# Reshaping a nanobody against a Pseudomonas monooxygenase family protein

Our target was a Pseudomonas protein of the antibiotic biosynthesis monooxygenase family. The site was a largely helical surface, bordered by loops and a strand, that mixed charged and nonpolar side chains.

Target sequence: MIIEVADIEVAAERQEEFAKAIVRGVETVISKADGYQGYQVLHGIESPGRFLLQIKWKTLENHTVDFRQSEAFSEWRSIVGPFFLRPPIVEHFSVIS

Starting nanobody, numbered sequentially along the chain: DVQLVESGGGLVQPGGSLRLSCAASGDLSRNYLMGWYRQAPGKQRELVATINAKGKTFYADSVKGRFTISRDNAKNTVYLQMNSLRPEDTAVYYCNADGLGKRRRFADYWGQGTLVTVSS

Co-folded model of the target and the binder:
């Protein structure tokens, strides 16, 4: 099991709109992907335009190959991509505890 | 790094056609999702179309049946054929590449944009 972490920056004045969009994008699109095992969205307290999207994947390739090369990824980008001020930083972690 | 340069924009009458091109300086055959977005004055940028490395396409509802995205990986080029153009298609069109960049980090590249004006 792997945790994807996407560090996203949006305009602060769009934070409420984005919070709704990212939740909808996960629940309607990413949640149907093979290997999806859950998510959490964190909203920056010190930086109101900063969000962390955390997704559990069964395998790394479920995200980096299967999802990223799917038609669903395009649908995801249509929902959230317009908000990005800069490319999100996307990394993967294994869980220790 | 990848650089994206759009071309093919211009002034066209309603019902006309244009073909946009996006030339990339990098190898587009790696798992890059390529796409076109557009932004009209005073509006938010919106997705128009995407094409993945395997040639699978996605279109916004507003352009389905009128626009066609294609890619030529040998030429590192993505195209947007726009038919039956309408005044509401007037926008700056941006090319986008999203995928696994150097050092196995995901990267999201944008071109400078090309203006499409649909007006009589």
């Amino acid at each position: 099991m792997i945790i994807e972490v996407a560090d996203i920056e949006v305009a602060a004045e769009r934070q409420e709109e984005f919070a709704k969009a990212i939740v909808r994008g996960v629940e309607t699109v990413i949640s149907k992907a093979d290997g999806y095992q859950g998510y959490q969205v964190l909203h920056g307290i010190e930086s109101p335009g900063r969000f962390l999207l955390q997704i559990k994947w069964k395998t790394l390739e479920n995200h980096t190959v299967d999802f990223r090369q799917s038609e669903a990824f395009s649908e995801w980008r249509s929902i959230v991509g317009p908000f990005f001020l800069r490319p999100p930083i996307v990394e993967h972690f294994s869980v220790i505890s | 790094d990848v650089q994206l340069v759009e071309s093919g924009g211009g002034l066209v009458q309603p019902g006309g056609s244009l073909r946009l091109s996006c030339a990339a300086s990098g190898d587009l055959s790696r798992n890059y999702l390529m796409g076109w977005y557009r932004q009209a004055p005073g509006k938010q940028r919106e997705l128009v179309a995407t094409i993945n490395a395997k040639g699978k396409t996605f279109y916004a509802d507003s352009v389905k049946g009128r626009f066609t995205i294609s890619r030529d990986n040998a030429k590192n080029t993505v195209y947007l054929q726009m038919n039956s153009l309408r005044p509401e298609d007037t926008a700056v069109y941006y090319c986008n590449a999203d995928g696994l960049g150097k050092r196995r980090r995901f990267a999201d590249y944008w071109g400078q944009g090309t203006l499409v004006t649909v007006s009589s």

Every structure here was computed, and every effect came from comparing predicted interfaces, with nothing measured. At the start, the binder's CDR1 lay against target Q69 and F73, and its CDR2 along target E71, S74 and E75. CDR3 paired with target R68, R77 and E91. In each trial, we compared a variant with the running best.

## Trial 1: L33V

What L33V did to predicted binding was leave it about as it was. In CDR1, the shorter valine rested on target F73 just as leucine had, and binder N52 gained contact with target Q69. We kept the leucine.

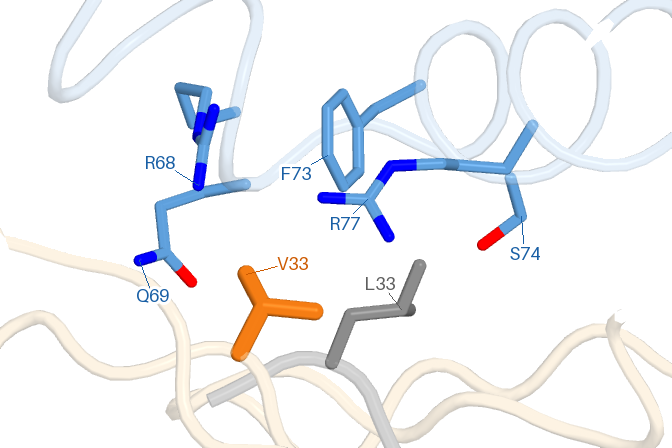
L33V near target R68, F73 and R77, with the old side chain gray, the new one orange and target residues blue. In every panel, a dashed line is a polar contact in that particular model; a bond that most other predictions lack is treated as absent in the text.

## Trial 2: F58W

With F58W in place, predicted binding was stronger, and this became the running best. The CDR2 phenylalanine had leaned on target S74 and E75. Tryptophan covered S74 and S78 and hydrogen-bonded to E75. Its broader ring carries an NH donor, which probably suited this polar stretch of helix.

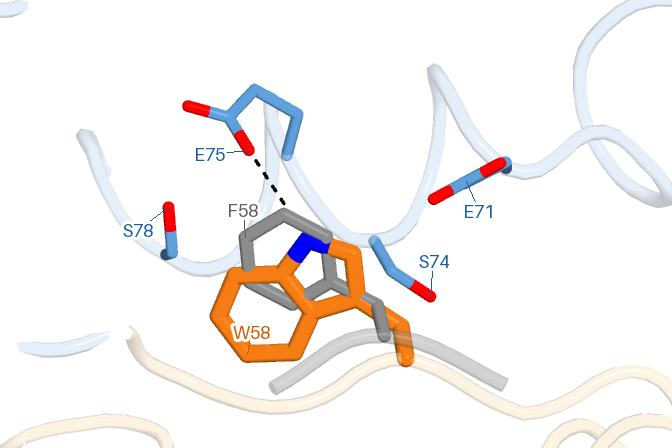
F58W beside target S74, E75 and S78.

## Trial 3: N52R/W58Y

N52R/W58Y greatly destabilized the modelled complex, and we dropped it. In CDR2, N52 had hydrogen-bonded to the backbone of target Q69, while W58 had engaged target S74, E75 and S78. The variant could not be placed reliably on the target, so we had no new contacts to explain the loss.

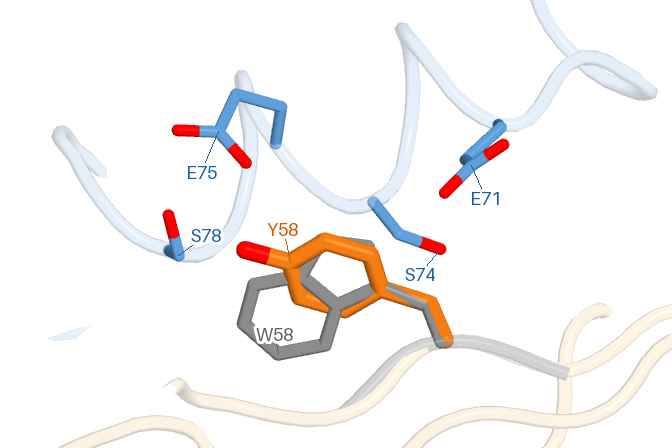
W58Y near target S74, E75 and S78, with the variant overlaid on the earlier design's pose.

## Trial 4: Y32D/K54R/D108N

Our model estimated that Y32D/K54R/D108N boosted binding greatly, and all three swaps went forward. In CDR1, Y32 had made no lasting contact, whereas aspartate formed a salt bridge with target R68. Nearby, binder R30 gained a hydrogen bond to the backbone of target T64, though it approached the like charge of R68.

Position 54 in CDR2 only grazed target Q69, before and after. In CDR3, N108 stayed on target P87 but gave up the aspartate's salt bridge to R77. The new charge pair at 32 was a tempting explanation, but no swap was tested alone.

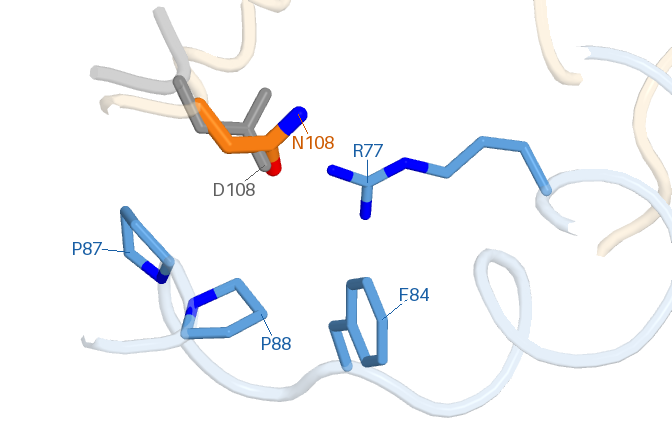
D108N near target R77, F84 and P87.

## Trial 5: D32E/F106Y

The predicted verdict on D32E/F106Y was sharply reduced binding, so we set it aside. Glutamate kept the bridge to target R68. In CDR3, tyrosine kept the phenylalanine's contacts with target T64, R68, V90 and H92, adding a hydrogen bond to the T64 backbone. Binder R30, however, lost its own bond to that backbone. Either the longer acid or the added hydroxyl may have disturbed this corner.

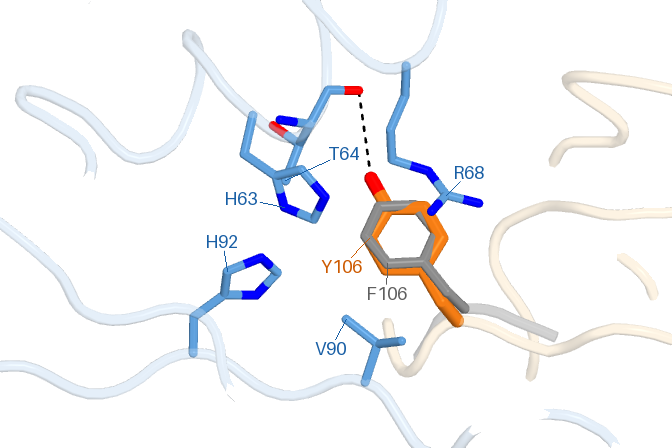
F106Y among target T64, R68, V90 and H92.

## Trial 6: L33F

What L33F did to predicted binding was weaken it greatly, and leucine stayed. The ring still met target F73 and also reached S74, and binder K56 paired with target E71. But binder F106 lost contact with target V90, suggesting that the extra bulk shifted the fit elsewhere.

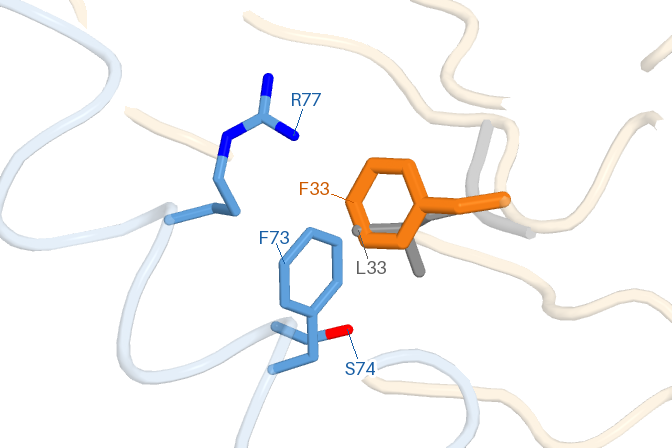
L33F beside target F73, S74 and R77.

## Trial 7: L33V/K56T/G101D

With L33V/K56T/G101D in place, predicted binding was weaker, and the running best stood. Valine still touched target F73. In CDR2, K56 had lain against target E71, which threonine hardly reached. Position 101 in CDR3 had no stable partner either way. The bridge from binder D32 to target R68 and the bond from binder R30 to target T64 both disappeared, a plausible cost that we could not assign to one swap.

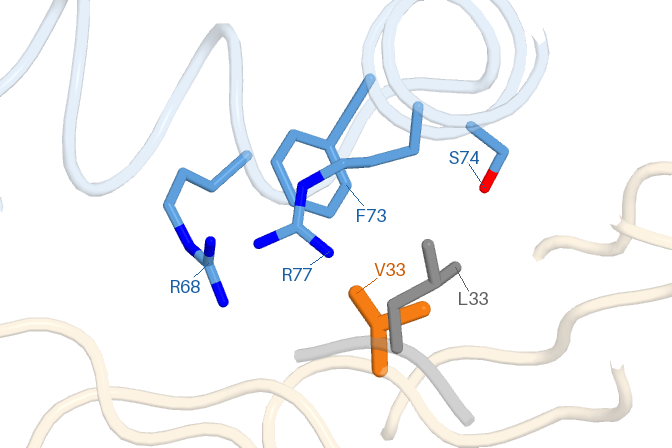
L33V near target R68, F73 and R77.

## Trial 8: D32L/R54H/R104T

D32L/R54H/R104T strongly destabilized the predicted complex and was discarded. Leucine could not pair with target R68 as aspartate had, and binder R30 again let go of target T64. H54, like the arginine, only brushed target Q69. In CDR3, T104 made glancing contact with target L60, V90 and H92, where arginine had made no steady contact. Losing the acid was a likely contributor, though it was not isolated.

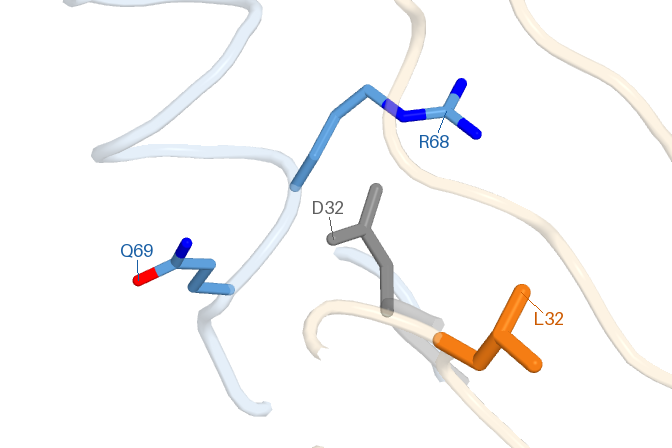
D32L near target R68 and Q69.

## Trial 9: W58Y/N108D

Our model estimated that W58Y/N108D diminished binding greatly, so neither swap was kept. Tyrosine held on to target S78 but lost the tryptophan's contact with S74 and its hydrogen bond to E75. Aspartate at 108 restored the salt bridge to target R77 and touched P88 as well as P87, while binder F106 slipped off target V90. Regaining a salt bridge was not enough to rescue this pair.

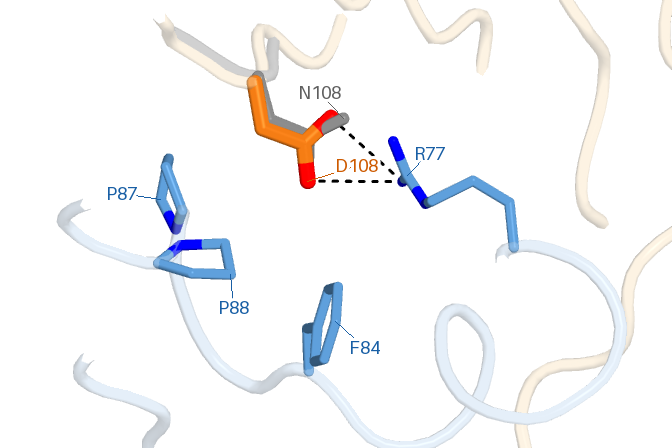
N108D near target R77, P87 and P88.

## Trial 10: D98I

The predicted verdict on D98I was much reduced binding, and aspartate stayed. This CDR3 residue had touched target F73 and formed salt bridges with R68 and R77. Isoleucine lay against F73 and R77 but offered no charge. Between these arginines, nonpolar contact was apparently a poor substitute for an acid.

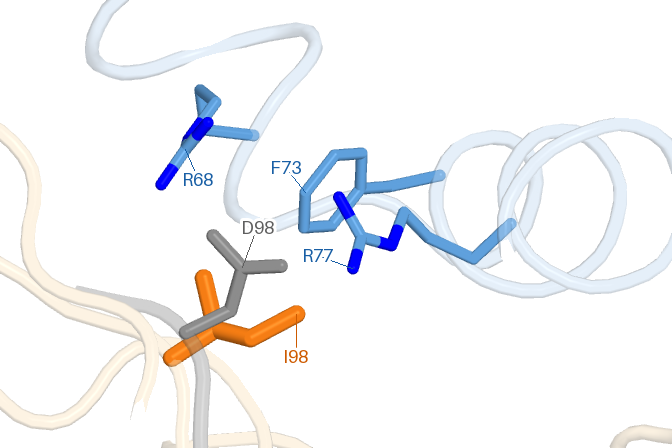
D98I among target R68, F73 and R77.

## Trial 11: T50S

What T50S did to predicted binding was weaken it, so we kept threonine. Serine preserved this CDR2 position's hydrogen bond to target S74, but contact with target R77 passed from binder L47 to L33. Threonine's methyl group may have helped hold its neighbors in place.

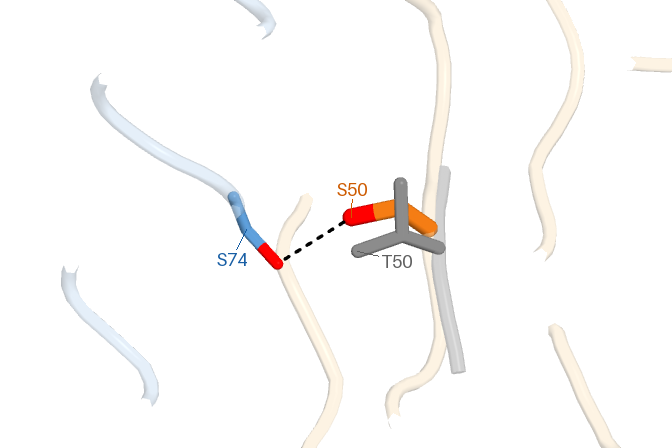
T50S beside target S74.

## Trial 12: A53S/A107V

With A53S/A107V in place, predicted binding was stronger, giving us a new running best. Neither alanine had held the target. S53 in CDR2 just skimmed target Q69, and V107 in CDR3 still had no steady partner. Meanwhile, target R68 traded its salt bridge with binder D98 for a hydrogen bond to the backbone of binder G99. The benefit may have come through loop shape, but we could not credit either swap alone.

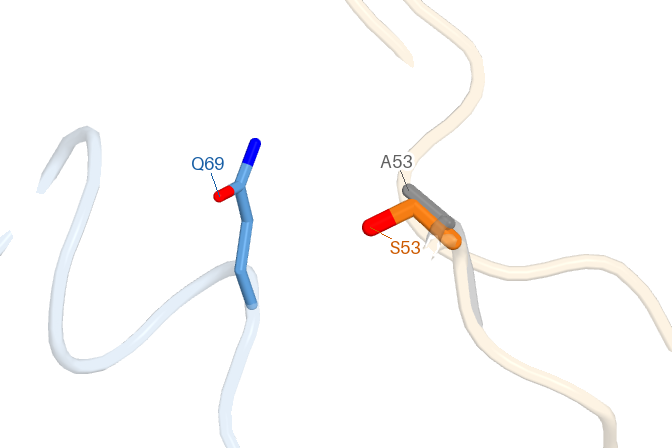
A53S beside target Q69.

## Trial 13: L28F

L28F destabilized the modelled complex and was not kept. Neither leucine nor phenylalanine at this CDR1 position made lasting contact with the target. Yet the bond from binder G99 to target R68 vanished, so the larger ring perhaps acted indirectly, by nudging the loops.

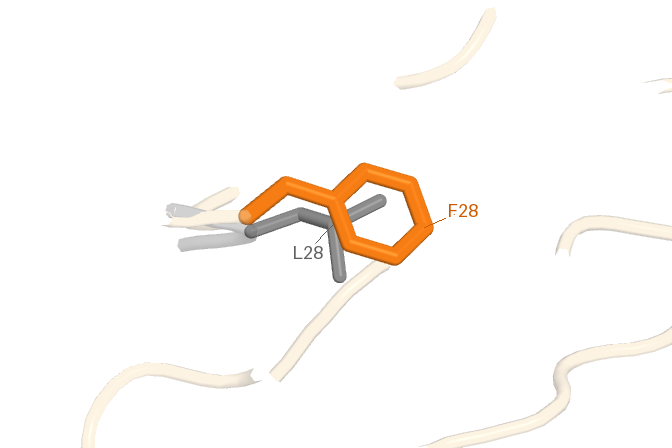
L28F, with no target residue close enough to be drawn.

## Trial 14: N52T

Our model estimated that N52T diminished binding greatly, and asparagine stayed. It had only skirted target Q69, S70 and E71, and threonine skirted the first two. Binder R54 gained a hydrogen bond to target Q69, but binder K56 left target E71, binder R45 stopped resting on target P82, and the G99 bond to target R68 broke. Asparagine may have mattered mainly for shaping CDR2.

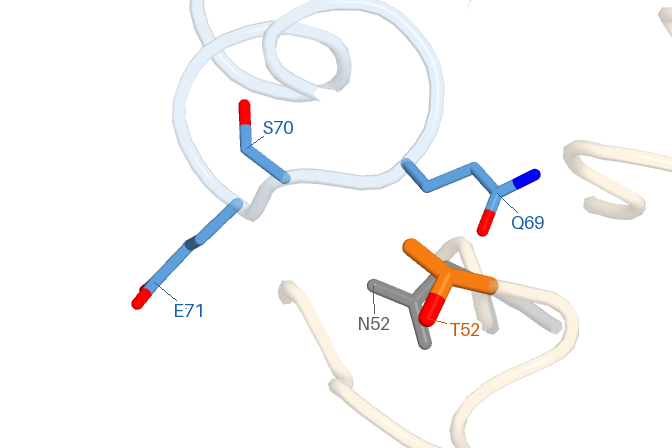
N52T near target Q69, S70 and E71.

## Trial 15: L33V

The predicted verdict on L33V in this background was sharply reduced binding, and we kept leucine. Valine still met target F73, and binder N31 gained a hydrogen bond to target Q69. But as in trial 7, binder D32 lost target R68 and binder R30 lost target T64. Those links had not existed in trial 1, which may explain why the same swap was tolerated then.

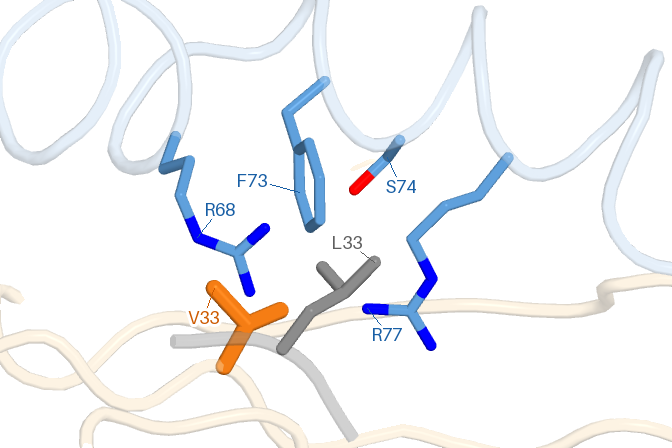
L33V near target R68, F73 and R77.

## Trial 16: L28F/N52T/K56T

With L28F/N52T/K56T in place, predicted binding was far weaker, and the running best stood. F28 remained without a steady partner, T52 made only faint contact with target S70 and S74, and T56 lay on target E71 as lysine had. Binder D98 regained its bridge to target R68, while binder R45 lost its packing on target P82. Both L28F and N52T had been unfavorable alone, so the effect of K56T remained unclear.

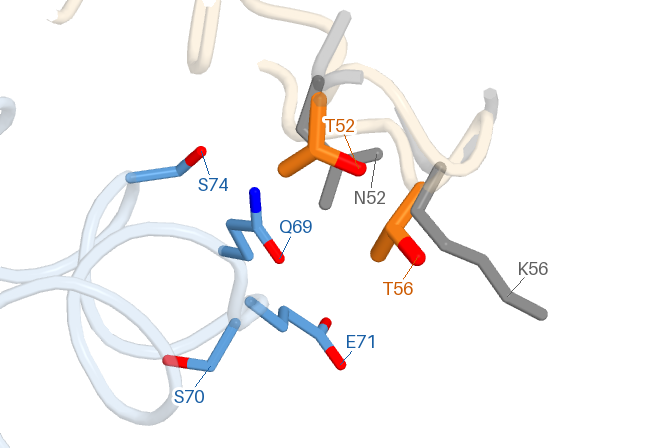
N52T and K56T near target Q69, S70, E71 and S74.

## The overall best and what this target wants

The overall best came from trial 12 and carried Y32D/A53S/K54R/F58W/A107V/D108N. Its interface was modelled with confidence, and its predicted binding was far stronger than the starting design's.

Final sequence: DVQLVESGGGLVQPGGSLRLSCAASGDLSRNDLMGWYRQAPGKQRELVATINSRGKTWYADSVKGRFTISRDNAKNTVYLQMNSLRPEDTAVYYCNADGLGKRRRFVNYWGQGTLVTVSS

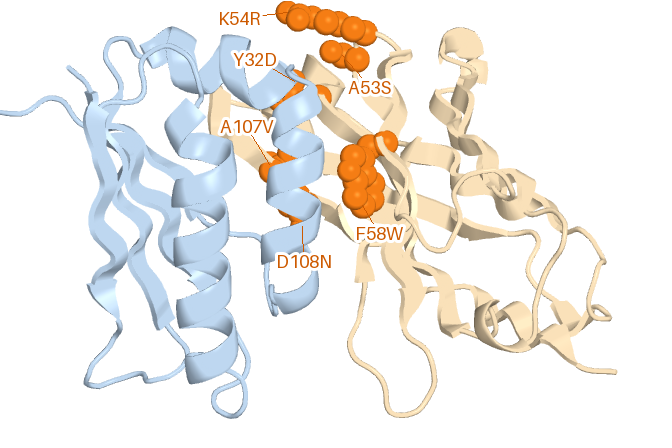
The final complex, with the target pale blue, the binder pale orange and side chains that differ from the start as orange spheres.

The predictions favored acids facing the target's arginines: binder D98 at R77 and, with less direct evidence, D32 at R68. Along the helix, they favored binder L33 on target F73, T50 bonded to target S74, and W58 covering target S74 and S78 while bonding to E75.

The preferred design also set the aromatic F106 against target T64, R68, V90 and H92, and the neutral N108 on target P87, though neither position was varied alone. Binder R105 paired with target E91, and framework residues Y37, Q44, R45 and L47 added support, all without being tested.

The predictions argued against removing the charge at binder position 98, enlarging 33, trimming 50, or shortening 33 once its neighbors had engaged the target. They also favored keeping binder L28 and N52, despite their scant contact. On this surface, a new hydrogen bond or salt bridge often failed to make up for disturbing the contacts already in place.